Scientist: The target is an acyl-CoA thioesterase: MTPRQLELPRTRIPDLPLVDFTVQVEVQAMHINEAHHLAFTAIPVMLDQVRKAWFARHGMDEQHLDGAGVIVADLQAQYQSEAHLGETLRVDMMVADVGQRSCQLLYRVAESASGRMVARARTALVFFDYRNKQAVPVPACVLGLLGSTPE

The starting design is a 92-residue minibinder: DDDEDDDEKLELLKELFDLFEFLALLFADKYLDEPGYGGKNATIHINFNPNAPPPRASAYFESSGGDGIFSAFFDFSDFFFFFLKKFFDLDD

Predicted starting complex, target first:
């Protein structure tokens, strides 16, 4: 374990030792840049979609988690290959490093048919009470999603 | 109606965060131009830390390829936190 003195993650995003949630996302025209392949901006958009779908699968809205909402306070993405219109990407996600007031999500984005690695990513989530303008402990409803072994 | 007003404020605040994140990523896309870019590694790191001294909102981009390493750093802390404070309107 590296010291906790580091201000920001510096190097590589770790491989996912497990997967809490997976979606398939088709690369569509809105994801394509002027060079006719997946824009770098499309990956963070897909990560937001996967996270929101994870909450929605459990009937949850990330804006209303026991009086708090999610803020993405840190985003790191590492891009390894291009993707093109019509390809299907598999986005795997896991919850990691659950702290008192934050957690991290790790992601793996790969082309579904071939397994070609497209990107790895990490987001740090902070749970924020907008009325009191402060970060709050990770809501119990979120912790409850981690209590079962998914099959 | 207070609950509805608070929900609207929360939604607008999240949209403001999303907008600045999207704008930072658009600048990254422009700098990491991908025509013929196969195999080239790129890293994007966007950080919003209101608790840092001073509060920070920034984006870092790095790409490596034929001309070595390209990197760029954008610090939009003053702009972002000015709008965040004004949006909250603490006493008004």
């Amino acid at each position: 374990m590296t010291p906790r003195q580091l201000e920001l993650p510096r190097t590589r995003i770790p491989d996912l030792p497990l997967v809490d949630f997976t979606v398939q996302v088709e690369v569509q025209a809105m994801h394509i840049n002027e060079a006719h392949h997946l824009a770098f901006t499309a990956i963070p958009v897909m990560l937001d979609q996967v996270r929101k779908a994870w909450f929605a699968r459990h009937g949850m809205d990330e804006q209303h988690l026991d009086g708090a909402g999610v803020i993405v306070a840190d985003l790191q993405a590492q891009y390894q290959s291009e993707a093109h219109l019509g390809e299907t990407l598999r986005v795997d996600m896991m919850v990691a490093d659950v702290g008192q007031r934050s957690c991290q999500l790790l992601y793996r984005v790969a082309e579904s048919a071939s397994g070609r690695m497209v990107a790895r990513a990490r987001t740090a989530l902070v749970f924020f009470d907008y009325r009191n303008k402060q970060a709050v402990p990770v809501p119990a409803c979120v912790l409850g999603l981690l209590g079962s072994t998914p099959e | 109606d207070d609950d509805e007003d608070d929900d609207e404020k929360l939604e607008l605040l999240k949209e403001l965060f999303d907008l600045f994140e999207f704008l930072a990523l658009l600048f990254a896309d422009k700098y990491l131009d991908e025509p013929g870019y196969g195999g080239k590694n790129a890293t994007i790191h966007i950080n919003f830390n209101p608790n840092a001294p001073p509060p920070r909102a920034s984006a870092y981009f790095e790409s490596s390829g034929g001309d070595g390493i390209f990197s760029a750093f954008f610090d939009f802390s003053d702009f972002f936190f000015f709008f965040l404070k004004k949006f909250f309107d603490l006493d008004d």

How does it sit?

Colleague: All structures and binding outcomes here are computational estimates, not measurements. The binder's first strand, from Ala42 to Phe48, pairs backbone to backbone with target Ala73 through Tyr79. Its first helix lies across target Thr41, Pro44, Gln63, Tyr130 and Arg131.

Scientist: What happens with binder Leu25 to Asn and His45 to Tyr?

Colleague: Predicted affinity falls, so the start remains the incumbent. Helix residue Leu25 rested on target Thr41 and Pro44, while strand residue His45 hydrogen-bonded to target Asp74. Either loss could matter, but the variant has no reliable placement.

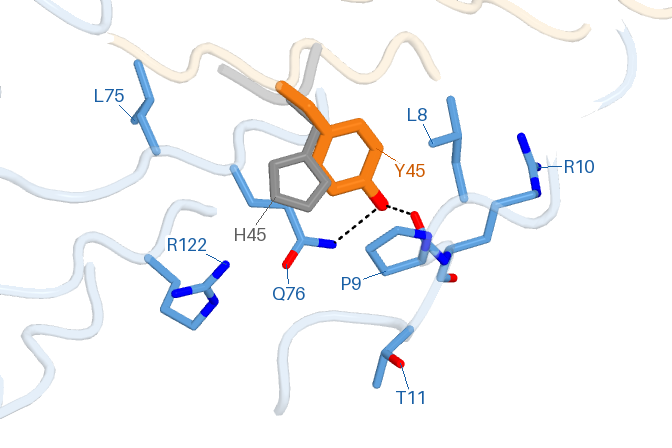
His45 to Tyr near target Leu75, Gln76 and Arg122, with the old side chain gray, the new orange and target residues blue. Throughout, dashed lines are the polar contacts of just the one model drawn; some don't hold up in repeat predictions, and the text doesn't count them.

Scientist: And Lys14 to Leu with Ala42 to Arg?

Colleague: They are predicted to impair binding. Lys14 lay against target Gln63 and Tyr130, and Ala42 against target Tyr79. Removing the helix's charge or crowding the strand might be responsible, though the new pose is too uncertain to tell.

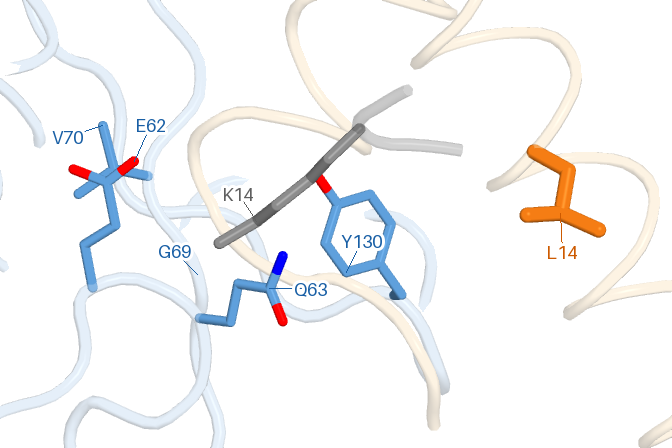
Lys14 to Leu, overlaid on the earlier pose, near target Glu62, Gln63 and Tyr130.

Scientist: What about Asp6 to Pro and Leu90 to Trp?

Colleague: Predicted affinity rises, making this the incumbent. Pro6 keeps aspartate's contact with target Arg131. In the tail, Leu90 had no consistent partner, whereas Trp90 meets target Phe128 and Lys133. Its broad ring plausibly helps, though the swaps are not separated.

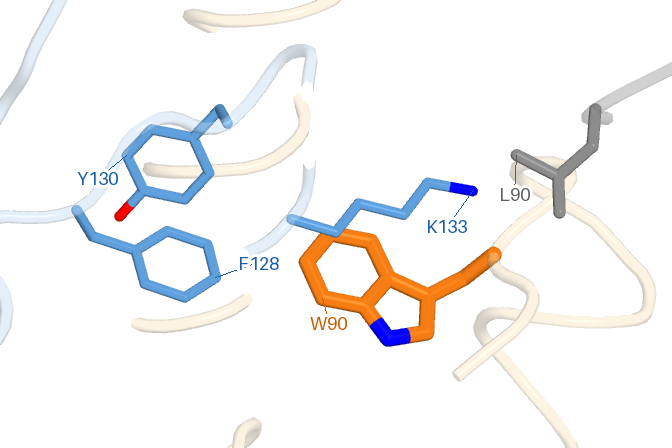
Leu90 to Trp, with the old binder overlaid on the new pose, beside target Phe128, Tyr130 and Lys133.

Scientist: Tyr37 to Leu and Phe74 to Trp?

Colleague: Predicted affinity is about unchanged, and the incumbent stays. Leucine takes over tyrosine's loop contact with target Phe40, suggesting a ring is dispensable there. Neither residue at binder position 74 steadily engages the target.

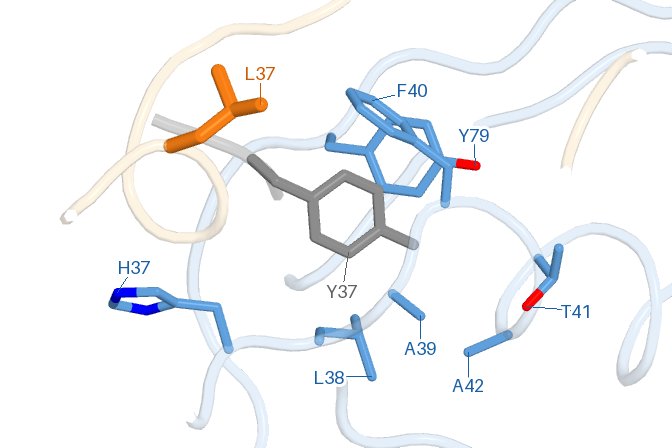
Tyr37 to Leu near target Ala39, Phe40 and Tyr79.

Scientist: How about Asp29 to Leu, Tyr37 to Phe and Asp75 to Glu?

Colleague: That variant is predicted to bind far worse, with no dependable pose. Binder Asp29 hydrogen-bonded to the backbone of target Phe40, which leucine's side chain cannot do. That is my suspect, since position 37 accepted leucine and Asp75 had no regular contact.

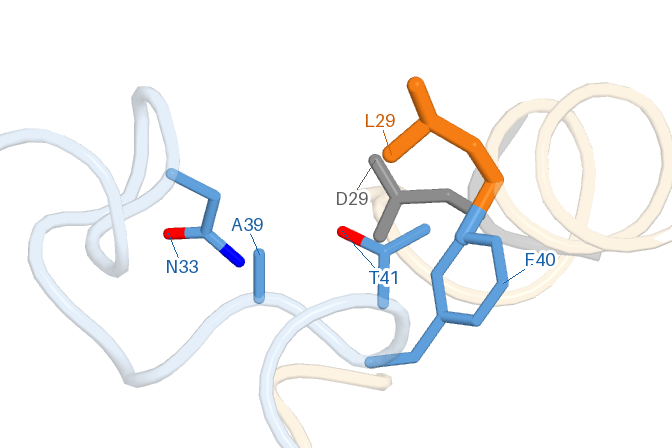
Asp29 to Leu near target Asn33, Ala39 and Phe40.

Scientist: Take Ala42 to His and Ile44 to Val.

Colleague: Predicted binding holds level, and neither is kept. His42 adds packing against target Tyr79, while Val44 loses target Phe40. Their backbone bonds to target Tyr79 and Ala77 persist, which may explain the tolerance.

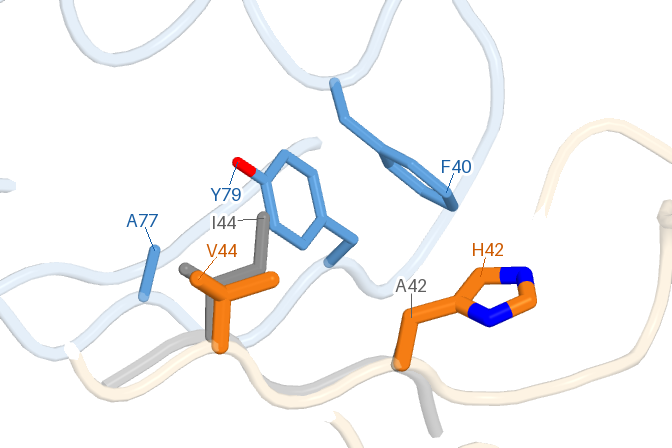
Ile44 to Val and Ala42 to His beside target Phe40, Ala77 and Tyr79.

Scientist: What do Leu25 to Ala and Tyr60 to Glu do?

Colleague: Predicted affinity decreases. Alanine seems too short to reach target Thr41 and Pro44, and binder Lys14 and Phe17 also leave target Tyr130. Tyr60 only grazed target Leu6, and glutamate finds no partner, so the helix swap looks the likelier cause.

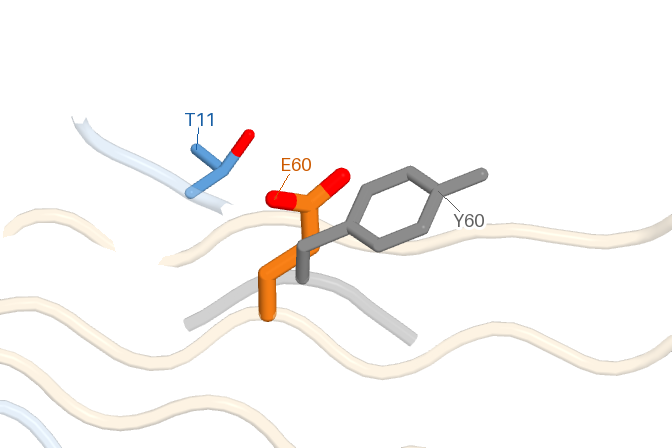
Tyr60 to Glu, with the old binder overlaid on the new pose, near target Thr11.

Scientist: And Phe76 to Leu with Asp91 to Glu?

Colleague: Predicted affinity hardly moves, so the incumbent stands. Both are peripheral loop positions: binder residue 76 has no lasting contact either way, and Glu91 gives up only a faint touch on target Lys133.

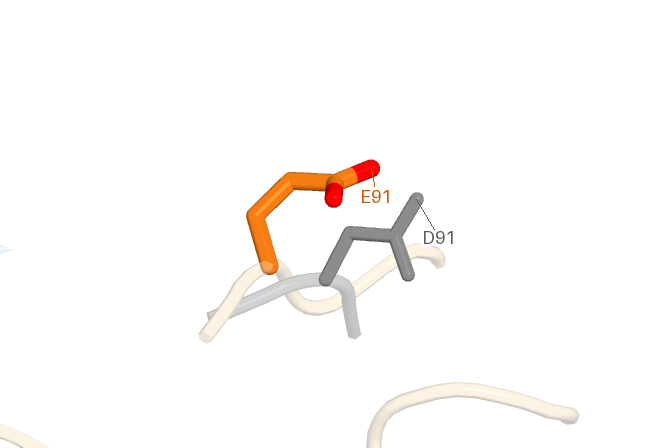
Asp91 to Glu, with the old binder overlaid on the new pose and no target residue close enough to draw.

Scientist: Phe17 to Gln, Leu25 to Glu and Asp89 to Ile?

Colleague: Predicted affinity falls sharply, and the placement becomes unreliable. Phe17 covered target Ile71 and Tyr130, and Asp89 made a backbone hydrogen bond to target Lys133. Glu25 would put charge where leucine met target Thr41 and Pro44, plausibly a costly change, but any of the three could contribute.

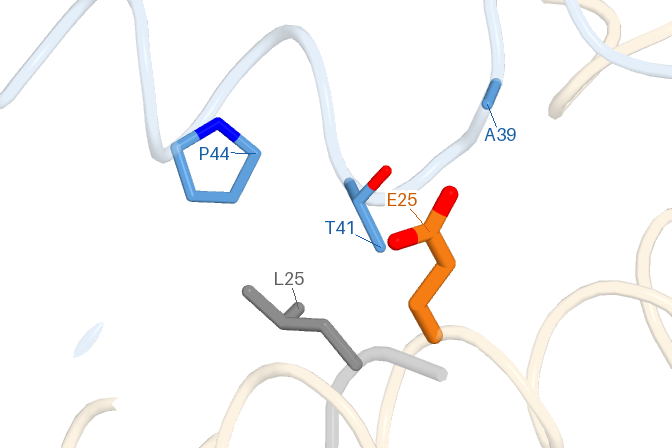
Leu25 to Glu, overlaid on the earlier pose, near target Ala39, Thr41 and Pro44.

Scientist: What about Leu26 to Thr and Lys40 to Glu?

Colleague: They are predicted to improve binding, and both join the incumbent. Thr26 only brushes target Thr41, where leucine packed, while the loop's Glu40 settles against target Gln80, which lysine scarcely reached. The first helix also trades contacts, with Leu13 gaining target Phe128. None of this clearly explains the gain.

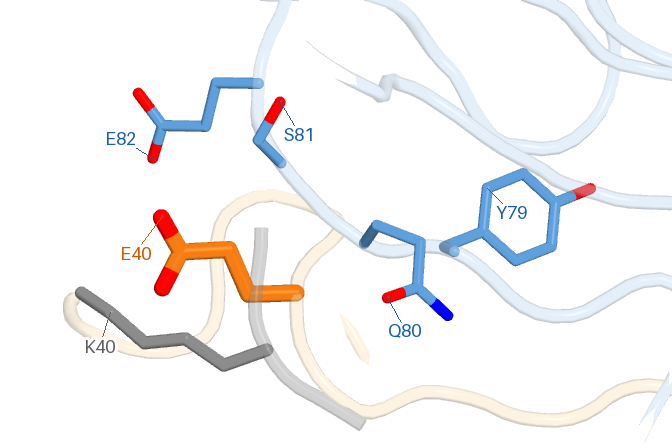
Lys40 to Glu beside target Tyr79, Gln80 and Glu82.

Scientist: Consider Leu10 to Phe and Asn47 to Thr.

Colleague: This variant is predicted to bind worse. Leu10 touched target Gly69, while phenylalanine also reaches target Gln63, Val70, Ile71, Phe128 and Tyr130. Thr47 keeps the hydrogen bond to target Asp74, but binder Phe88 loses its backbone bond to target Tyr130. Perhaps the ring displaces its neighbours despite touching more.

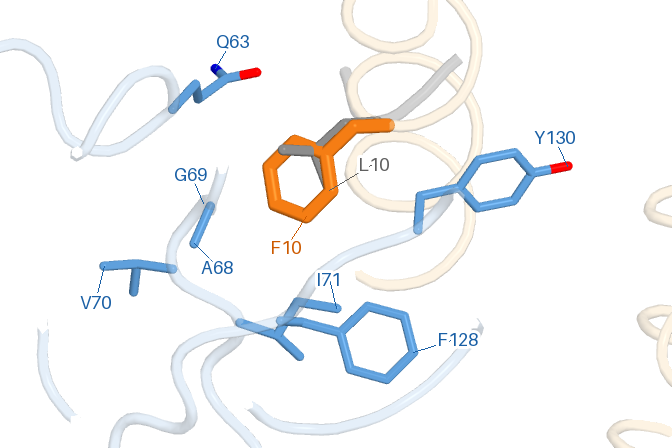
Leu10 to Phe among target Gly69, Ile71, Phe128 and Tyr130.

Scientist: How do Lys14 to Arg, Asp29 to Glu and Gly38 to Ser fare?

Colleague: Predicted affinity increases, and all three carry forward. Arg14 keeps lysine's salt bridge to target Glu62 and adds contact with target Ile71 and a hydrogen bond to target Val70's backbone, despite nearing the target's positive Arg51 and Lys52. Glu29 preserves hydrogen bonds to target Asn33 and Phe40, while Ser38 makes no stable contact. Longer reach with unchanged charges may be the benefit.

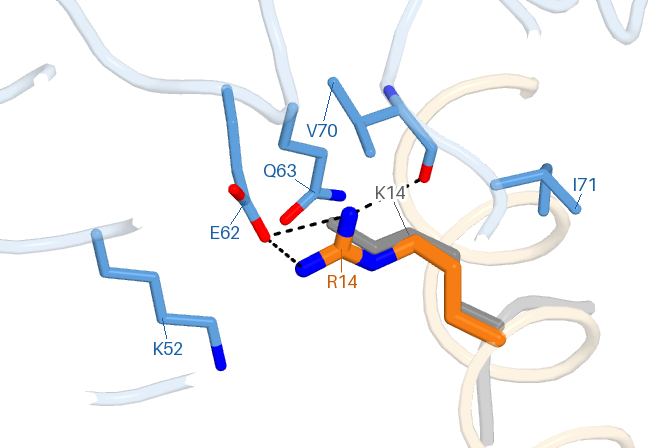
Lys14 to Arg near target Lys52, Glu62, Val70 and Ile71.

Scientist: And Phe17 to Asn with Ile44 to Val?

Colleague: Predicted affinity is higher, giving a new incumbent. Asn17 exchanges packing on target Ile71 for a hydrogen bond to target Val72's backbone, and Arg14 gains a salt bridge to target Asp48. Val44 loses target Tyr79 but keeps its strand pairing. Valine appeared in a neutral variant earlier, which points to Asn17 without isolating it. Glutamine's variant fared badly, so polarity alone may not suffice.

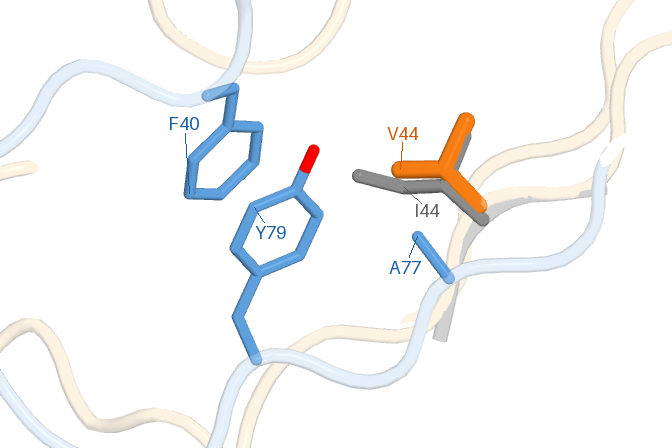
Ile44 to Val beside target Phe40, Ala77 and Tyr79.

Scientist: Leu25 to Val and Thr26 to Asp?

Colleague: Predicted affinity is lower. Valine retains target Phe40 and Thr41 but loses Pro44, while Asp26 packs more closely on target Thr41. Binder Asn51 also releases target Ala135. Leucine's length probably matters, as every variant replacing it is predicted to suffer, though always with other swaps present.

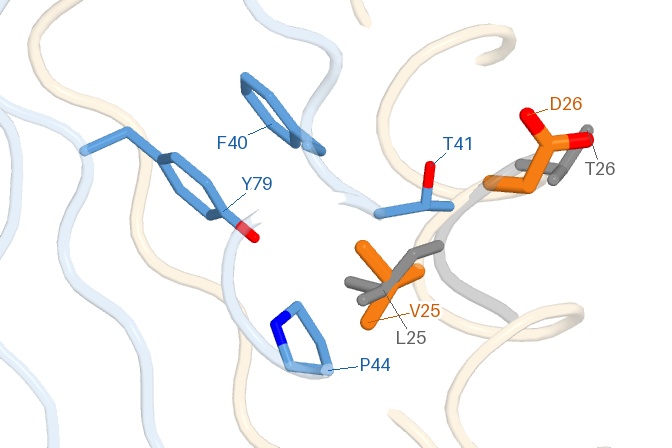
Leu25 to Val and Thr26 to Asp near target Phe40, Thr41 and Pro44.

Scientist: What happens with Phe48 to Trp and Trp90 to Gln?

Colleague: They are predicted to impair binding greatly. Trp48 keeps the backbone pairing with target Ala73 but loses target Ile71. Gln90 abandons target Phe128, Tyr130 and Lys133. Losing that aromatic cover is a likely cause, although extra bulk in the strand may share the blame.

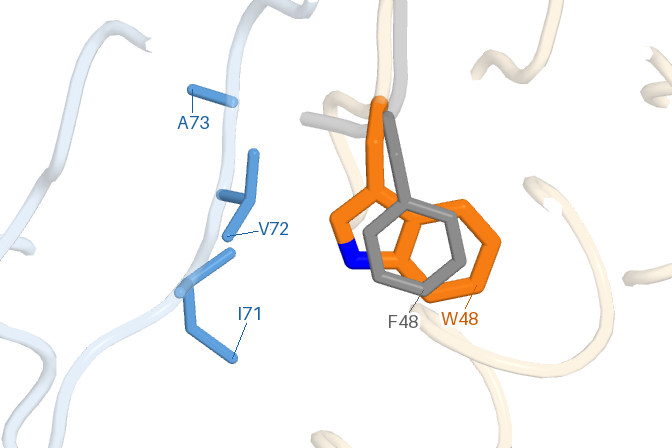
Phe48 to Trp beside target Ile71, Val72 and Ala73.

Scientist: Which design comes out best?

Colleague: The incumbent carrying Pro6, Arg14, Asn17, Thr26, Glu29, Ser38, Glu40, Val44 and Trp90. It has a confidently modelled interface and is predicted to bind far better than the start.

Its sequence is: DDDEDPDEKLELLRELNDLFEFLALTFAEKYLDEPGYSGENATVHINFNPNAPPPRASAYFESSGGDGIFSAFFDFSDFFFFFLKKFFDWDD

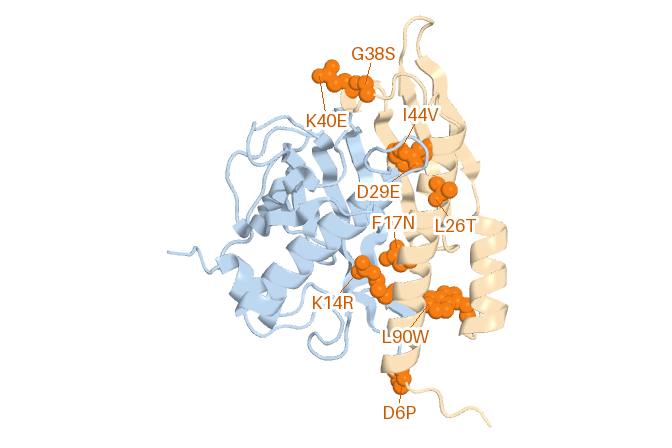
The final complex, with the target pale blue, the binder pale orange and side chains differing from the start as orange spheres.

Scientist: So what does this target want?

Colleague: The predictions favor a strand paired along target Ala73 to Tyr79, with hydrophobic anchors on either side. Binder Leu25 covers target Phe40, Thr41 and Pro44, while a large aromatic at binder position 90 covers target Phe128, Tyr130 and Lys133. Binder Leu10 and Phe48 suit target Phe128 and Ile71, respectively.

Polar groups are favored where they have partners: Arg14 for target Asp48 and Glu62, Asn17 for target Val72's backbone, and Glu29 for target Asn33 and Phe40's backbone. The predictions argue against shrinking or charging binder position 25, making 14 or 29 hydrophobic, enlarging 10 or 48, or removing the ring at 90. Since the swaps came in groups, each preference remains an inference.